The target is putative nuclease p44.

Target sequence: MAEIRENPIERHLLTQCRAHGFLCLKFISPARGGIPDRIVVTSGTHGTVFVEVKRPGEEPDPRQRATHAKMRRFGAEVYVVNSYTAVEHLMQYLSGASNAAQTKQSA

Starting antibody Fv, with each chain numbered sequentially: VH: QVQLVQSGAEVKKPGSSVKVSCKASGGIFGSYYIHWVRQAPGQGLEWIGRIDGDNGKTNYNQKFKGRATITADKSTSTAYMELSSLRSEDTAVYYCARDDSLTYLGMLYWGQGTLVTVSS VL: QIQLTQSPSSLSASVGDRVTITCSASSSLYLIYWYQQKPGKAPKAWIYYTDSLASGVPSRFSGSGSGTDYTLTISSLQPEDFATYYCQQDYSKPYTFGGGTKVEIK

A model of the two together, with the target as the first chain:
Amino acid sequence: MAEIRENPIERHLLTQCRAHGFLCLKFISPARGGIPDRIVVTSGTHGTVFVEVKRPGEEPDPRQRATHAKMRRFGAEVYVVNSYTAVEHLMQYLSGASNAAQTKQSA
Amino acid sequence: QVQLVQSGAEVKKPGSSVKVSCKASGGIFGSYYIHWVRQAPGQGLEWIGRIDGDNGKTNYNQKFKGRATITADKSTSTAYMELSSLRSEDTAVYYCARDDSLTYLGMLYWGQGTLVTVSS
Amino acid sequence: QIQLTQSPSSLSASVGDRVTITCSASSSLYLIYWYQQKPGKAPKAWIYYTDSLASGVPSRFSGSGSGTDYTLTISSLQPEDFATYYCQQDYSKPYTFGGGTKVEIK
Repeated sequence: MAEIRENPIERHLLTQCRAHGFLCLKFISPARGGIPDRIVVTSGTHGTVFVEVKRPGEEPDPRQRATHAKMRRFGAEVYVVNSYTAVEHLMQYLSGASNAAQTKQSA
Repeated sequence: QVQLVQSGAEVKKPGSSVKVSCKASGGIFGSYYIHWVRQAPGQGLEWIGRIDGDNGKTNYNQKFKGRATITADKSTSTAYMELSSLRSEDTAVYYCARDDSLTYLGMLYWGQGTLVTVSS
Repeated sequence: QIQLTQSPSSLSASVGDRVTITCSASSSLYLIYWYQQKPGKAPKAWIYYTDSLASGVPSRFSGSGSGTDYTLTISSLQPEDFATYYCQQDYSKPYTFGGGTKVEIK
């Protein structure tokens, strides 16, 4: 029987989304690599965003970063979380700050 | 508004050390990396290393490992780069730069630079 | 460590010219970054992820490439484009920059 290892960052994201009134859904794209694992549907001005969830301290690999860039060019909001702190910072952005204030730096 | 303000220019003798500061304002200090990059006069850019503003983990260019020490003080939102055993070829402008840990878009914001001159 | 070789090291061109700068990597990458630097100033993020323009960058700039070969193109050179352009990789540590391409207006 294979041992199942949970990602504590993903569990924290689920818990924090629930606490902030956000819906966190699994996103699956079987034909495309580098696609973020989660969709977060917010109650605020950000609408629906994509979240790449990494294990603690793990960074997005170059293929994931290239895919994120393409998604952003088509207007998607894409974020990466690899720590409890990153999840909490993301919750702050999605709850209070407008997308315009944050994404002007990245576009 | 994101700003990175560095300490002033320094003149140092060979064999001494220099410590350059980089005070960040705007945003949450633990939500980004601070990189250090230098540029010798008339030359290109050279990456020294970075620090994670959240957990203090560092990565160094092996060329500088043993001489460069990158630290951060969360309470003052300030990163530091110390370079020891200075030589004349360490004369350069030293920059800090911010890389957002939520988006990984690269070094989007740069400090104004700190000129370090090493001469006898 | 991954070496980035930019070509040409400098160029002079007239206002309105199409300018192309190349960046060759010693091993395959997925993406690169471009920075603009004017004399006496810090570098500015210019193009990230190969082809995405940073905020405020004019649409006459574009980036392309894959694998080991990447380009920055200015479709119609303007006087304010006088600067040095650097490519940069973060595929592996240490992060490295190209040697720069100085663009001068005739």

Every structure and binding effect described here is computed, not measured.

## Mutant 1: H:Y104G/L:D51S

Evaluating H:Y104G/L:D51S suggests far poorer binding than the starting design has (H: and L: mark the binder's heavy and light chains; target residues have no prefix). H:Y104, in CDR-H3, lies against E59, P60 and V80 and hydrogen-bonds to N82, while L:D51, in CDR-L2, only grazes R73. The mutant cannot be placed on the target with confidence. Losing the tyrosine is the likelier cause, though this pair cannot separate the two mutations. The starting design remains the running best.

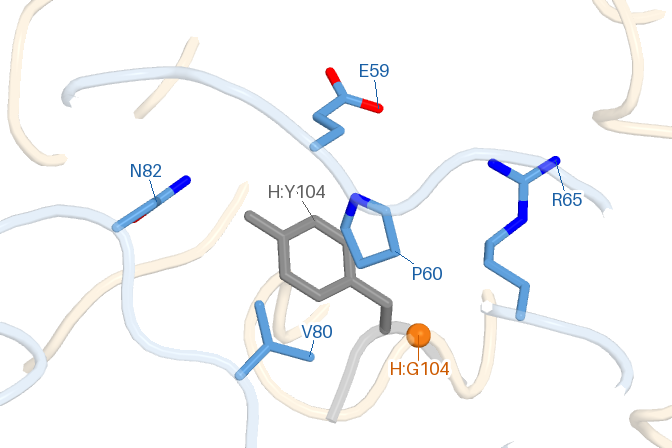
H:Y104G with the old side chain in gray, the new residue in orange, and target residues E59, P60, R65, V80 and N82 in blue. Each close-up shows one of several predicted models, with close polar atoms joined by dashes; the text goes by what most predictions agree on, which may be fewer bonds.

## Mutant 2: H:L105Y/L:S55Y

If H:L105Y/L:S55Y is made, the binder is predicted to bind about equally well. In CDR-H3, H:L105 hardly reaches R72, whereas the larger tyrosine rests on R72 and T103. L:Y55, in CDR-L2, brushes Q102 through Q105, where serine has no steady contact. The binder shifts: L:Y49 trades R65 for R72, L:Y30 reaches A66, and H:D54 loses its packing on T85. These gains and losses may cancel, and neither mutation is kept.

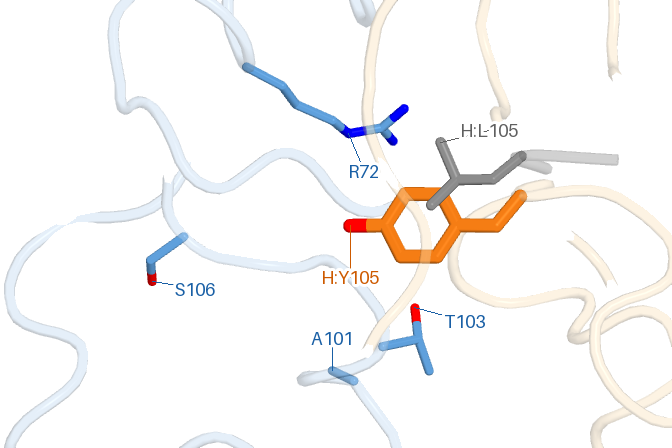
H:L105Y with target residues R72, A101, T103 and S106.

## Mutant 3: H:Y104G/L:Y30G

With H:Y104G/L:Y30G in place, the binder is expected to bind far worse. The pair strips away both the CDR-H3 ring that covers E59, P60 and V80 and the CDR-L1 ring that covers P62 and R63 on a target helix. No reliable bound arrangement emerges, and the share owed to L:Y30G is unknown. Both tyrosines stay.

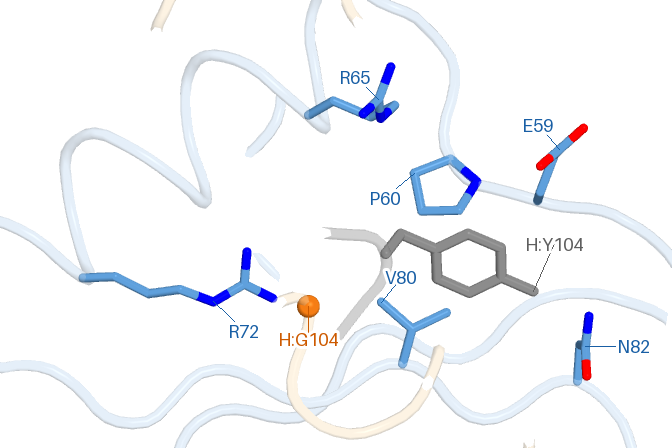
H:Y104G with target residues E59, P60, R65, R72, V80 and N82.

## Mutant 4: H:Y109N

If the binder undergoes H:Y109N, its complex with the target is predicted to form about as readily. Neither residue makes lasting contact with the target from this position at the end of CDR-H3, which probably explains the tolerance. H:Y33 gains a hydrogen bond to E59 without evident benefit, and the mutation is dropped.

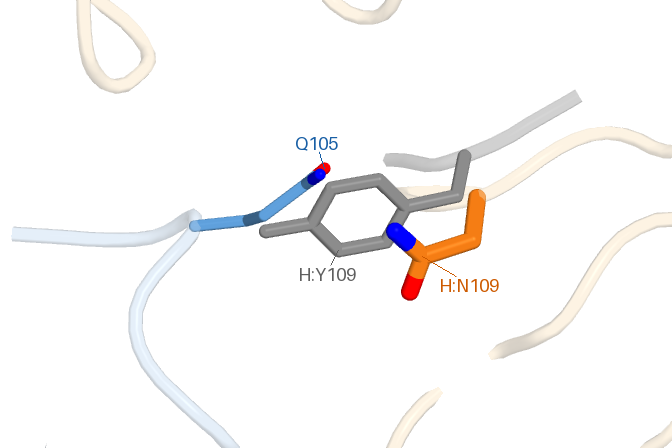
H:Y109N with target residue Q105.

## Mutant 5: H:S31L

What H:S31L produces in the model is tighter binding. Serine at this CDR-H1 position meets only H89, while leucine spans T85, A86 and H89 along one face of a helix. The longer, nonpolar side chain plausibly buries more of that face. The binder also shifts, bringing H:Y33 onto E59 and easing H:D54 off T85 and H:L102 off L90. This mutant becomes the running best.

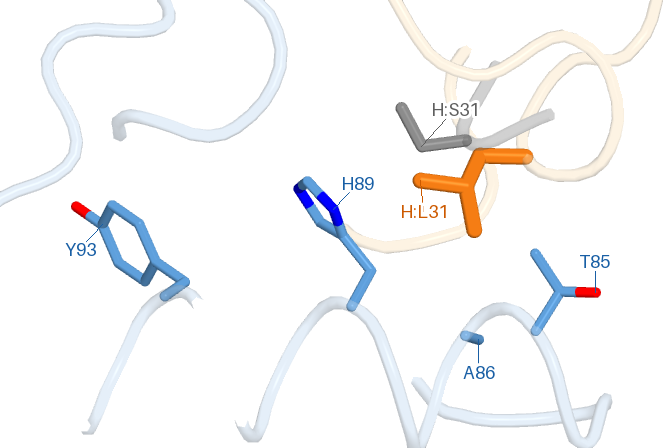
H:S31L with target residues T85, A86, H89 and Y93.

## Mutant 6: H:Y109N

Consider H:Y109N again, now alongside H:L31. Relative to the running best, predicted affinity is essentially neither raised nor lowered. As before, neither the ring nor the small amide holds on to any target residue, so the position appears peripheral in both backgrounds. H:Y109 stays.

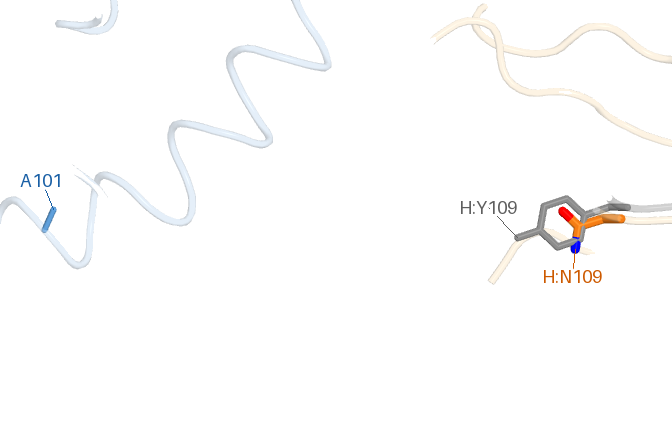
H:Y109N with target residue A101.

## Mutant 7: H:L31A

Modelling H:L31A suggests poorer binding to the target. Alanine keeps the contact with H89 but gives up T85 and A86, leaving a footprint like the original serine's. H:L102 returns to L90 and H:Y33 leaves E59. Since both small residues trail leucine, nonpolar character alone seems insufficient without the length to reach along the helix. H:L31 is retained.

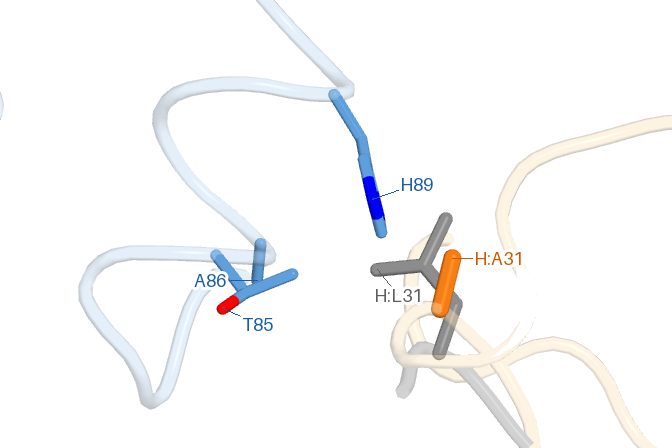
H:L31A with target residues T85, A86 and H89.

## Mutant 8: H:Y104D

If H:Y104D is made, the binder is expected to bind about equally well. Aspartate keeps the contact with P60, loses those with E59, V80 and N82, and forms a salt bridge with R65. Elsewhere, L:K93 pairs with E59 as H:Y33 leaves it, and H:L102 exchanges A86 for Y79. The new charge pairs may compensate for the missing ring, so this site need not be aromatic. The running best keeps tyrosine.

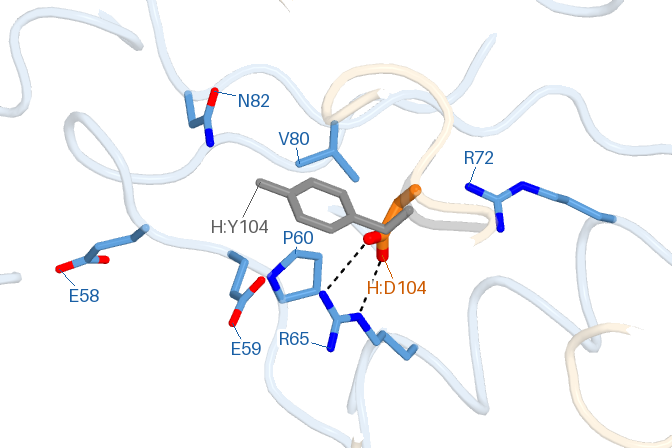
H:Y104D with target residues E58, E59, P60, R65, R72, V80 and N82.

## Mutant 9: H:T103I

With H:T103I in place, computed binding is about the same. This CDR-H3 residue hydrogen-bonds to R72 through its backbone, which isoleucine does too, while its packing moves from Q105 to Y79. Both side chains are beta-branched and may support a similar loop shape, with little need for the hydroxyl. The mutation is not carried forward.

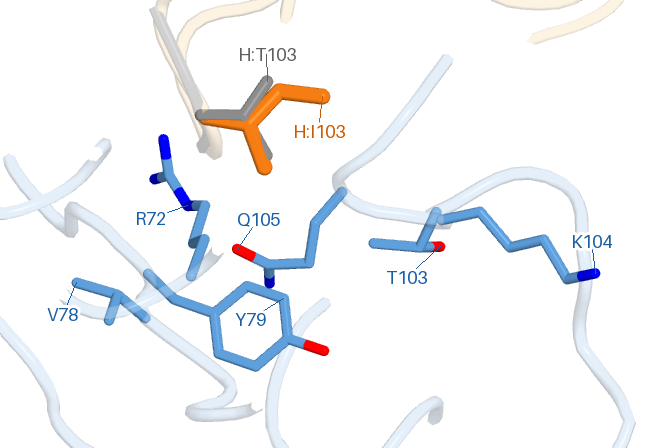
H:T103I with target residues R72, V78, Y79, T103, K104 and Q105.

## Mutant 10: H:R50S/L:Y95R

If the binder undergoes H:R50S/L:Y95R, the complex is predicted to form about as readily. Serine removes the salt bridge from CDR-H2 to E59. In CDR-L3, arginine replaces a tyrosine that only skims E59 and supplies a new bridge to it. The glutamate thus appears to accept a positive partner from either chain, though neither mutation is tested alone. The running best is unchanged.

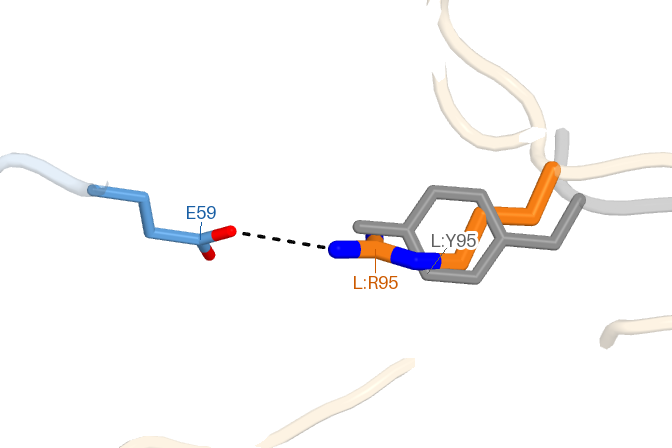
L:Y95R with target residue E59.

## Mutant 11: H:Y104G

What H:Y104G alone produces is far weaker predicted binding. With no side chain to meet E59, P60, V80 or N82, the binder has no dependable placement, so this mutation could by itself account for mutants 1 and 3. Because aspartate is tolerated, the likely problem is that glycine offers neither packing nor charge pairing, and it may also loosen CDR-H3. H:Y104 stays.

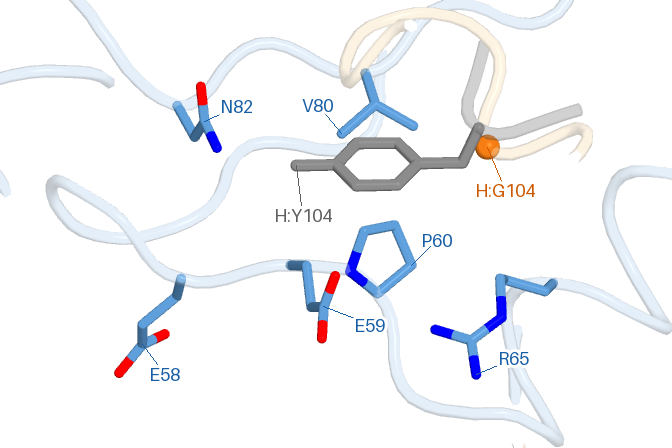
H:Y104G with target residues E58, E59, P60, R65, V80 and N82.

## Mutant 12: H:D54L/H:S101T

Consider H:D54L/H:S101T. Relative to the running best, predicted affinity is raised. In CDR-H2, the aspartate's hydrogen bond to T85 gives way to light leucine contacts with S83 and T85. In CDR-H3, serine grazes V80 and N82, and threonine only V80. These contacts do not explain the gain. Removing a charge from the interface edge or steadying the loop might help, but neither mutation can be credited alone. Both join the running best.

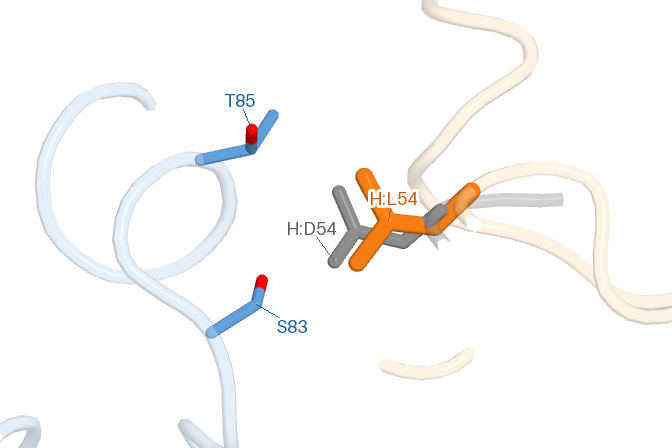
H:D54L with target residues S83 and T85.

## Mutant 13: H:L102K

Modelling H:L102K suggests far poorer binding. The backbone hydrogen bond between this CDR-H3 residue and V80 survives, but the side chain leaves A86 and H89 for Y79. At R65, a hydrogen bond from L:Y33 is lost and a backbone hydrogen bond with L:D90 appears. Leucine probably fills a largely nonpolar spot between strand and helix, where a lysine charge would be costly to bury. H:L102 is retained.

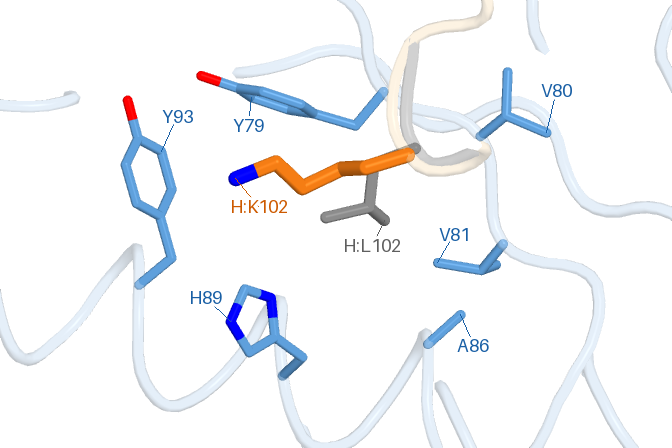
H:L102K with target residues Y79, V80, V81, A86, H89 and Y93.

## Mutant 14: L:D51S

If L:D51S is made alone, the binder is predicted to bind about equally well. In the current running best, L:D51 forms a salt bridge with R73, and serine substitutes a hydrogen bond. A neutral polar contact seems to suffice, consistent with H:Y104G driving the loss in mutant 1. The aspartate stays.

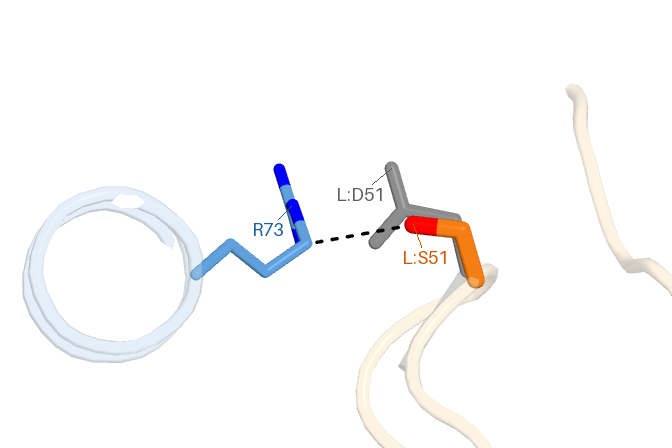
L:D51S with target residue R73.

## Mutant 15: H:G30S

With H:G30S in place, the binder is expected to bind much the same. Serine adds a glancing contact from CDR-H1 to T85, where glycine has no steady partner. Among other rearrangements, H:L54 settles on S83 and L:Y30 on A66, while L:Y33 and L:Y49 lose contacts with R65. The exchange brings no apparent net benefit, and glycine is kept.

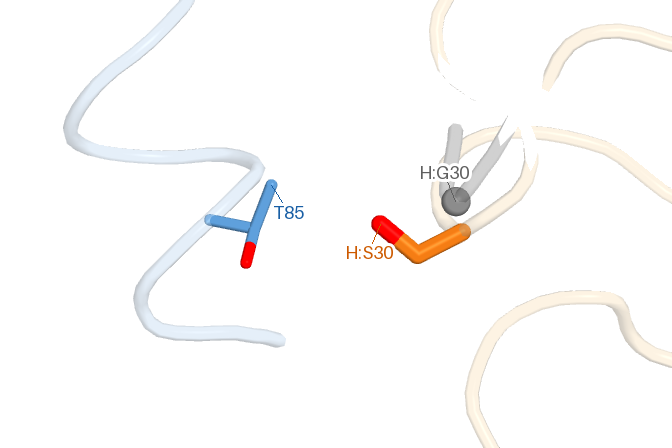
H:G30S with target residue T85.

## Mutant 16: H:T101L

If the binder undergoes H:T101L, the complex is predicted to form far less readily. Threonine and leucine each make only marginal contact with V80, so the target contacts leave the loss unexplained. As serine and threonine both serve here, CDR-H3 may need a small or hydroxyl-bearing residue to hold its shape next to H:L102. H:T101 stays.

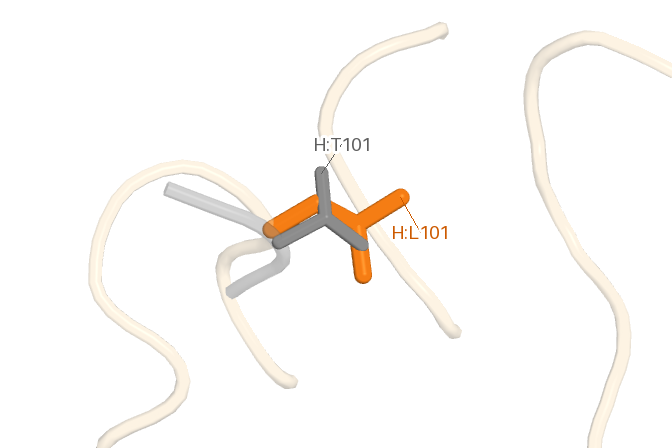
H:T101L, with no target residue close enough to be drawn.

## Mutant 17: L:L31Y

What L:L31Y produces in the model is much tighter binding. Leucine at this CDR-L1 position lies against R65 and A66, and tyrosine keeps both while extending to P62. A broad aromatic ring suits proline and the long arginine side chain, so fuller coverage of this helix is a plausible reason. L:Y30 also gains A66 and L:K93 forms a salt bridge with E59, while H:Y33 loses E59 and L:Y33 its hydrogen bond to R65. This mutant becomes the running best.

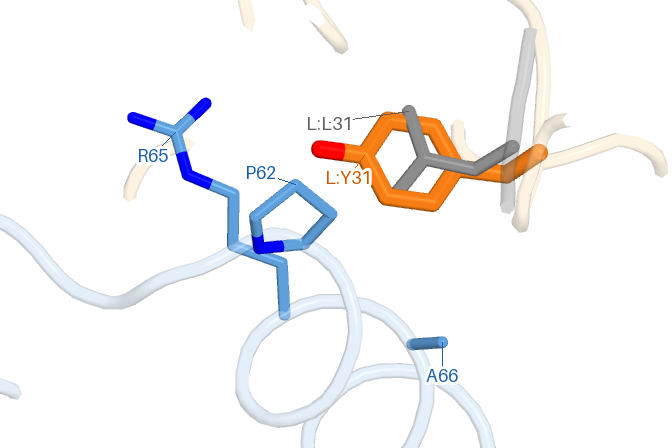
L:L31Y with target residues P62, R65 and A66.

## The overall best design

The best design of the series carries H:S31L/H:D54L/H:S101T/L:L31Y. It is predicted to bind far better than the starting design, and its interface is modelled with confidence.

Final sequence: VH: QVQLVQSGAEVKKPGSSVKVSCKASGGIFGLYYIHWVRQAPGQGLEWIGRIDGLNGKTNYNQKFKGRATITADKSTSTAYMELSSLRSEDTAVYYCARDDTLTYLGMLYWGQGTLVTVSS VL: QIQLTQSPSSLSASVGDRVTITCSASSSLYYIYWYQQKPGKAPKAWIYYTDSLASGVPSRFSGSGSGTDYTLTISSLQPEDFATYYCQQDYSKPYTFGGGTKVEIK

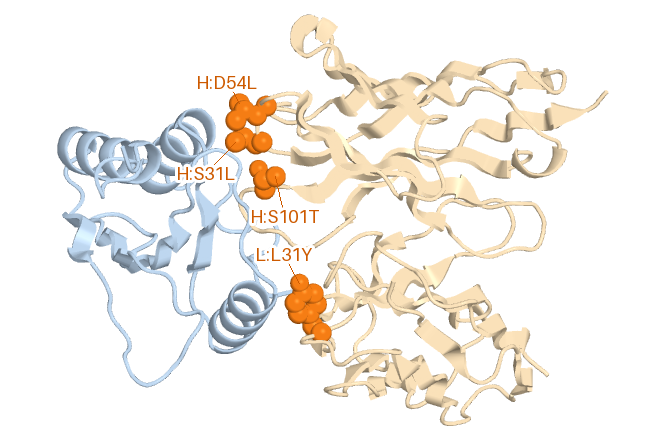
The whole final complex, with the target in pale blue, the binder in pale orange, and side chains that differ from the start as orange spheres.

## What the target wants from a binder

The predictions favor broad side-chain coverage of two target helices. On the face formed by T85, A86 and H89, leucine is preferred to serine or alanine at H:31, and strongly preferred to lysine at H:102. On the helix carrying P62, R65 and A66, tyrosine is much preferred to leucine at L:31, in the company of L:Y30, L:Y49, L:Y91 and the salt bridge from L:D90 to R65.

Between these patches, CDR-H3 makes backbone hydrogen bonds to V80 and R72. It needs a side chain at H:104 that engages the target, either tyrosine packing around P60 or aspartate pairing with R65. E59 accepts a positive partner from either chain, and R73 an acidic or a neutral polar one. H:L54 and H:T101 are favored as a pair.

The changes to avoid are glycine at H:104, lysine at H:102, leucine at H:101 and a small residue at H:31. The substitutions tried at H:30, H:103 and H:109 make little difference to predicted binding.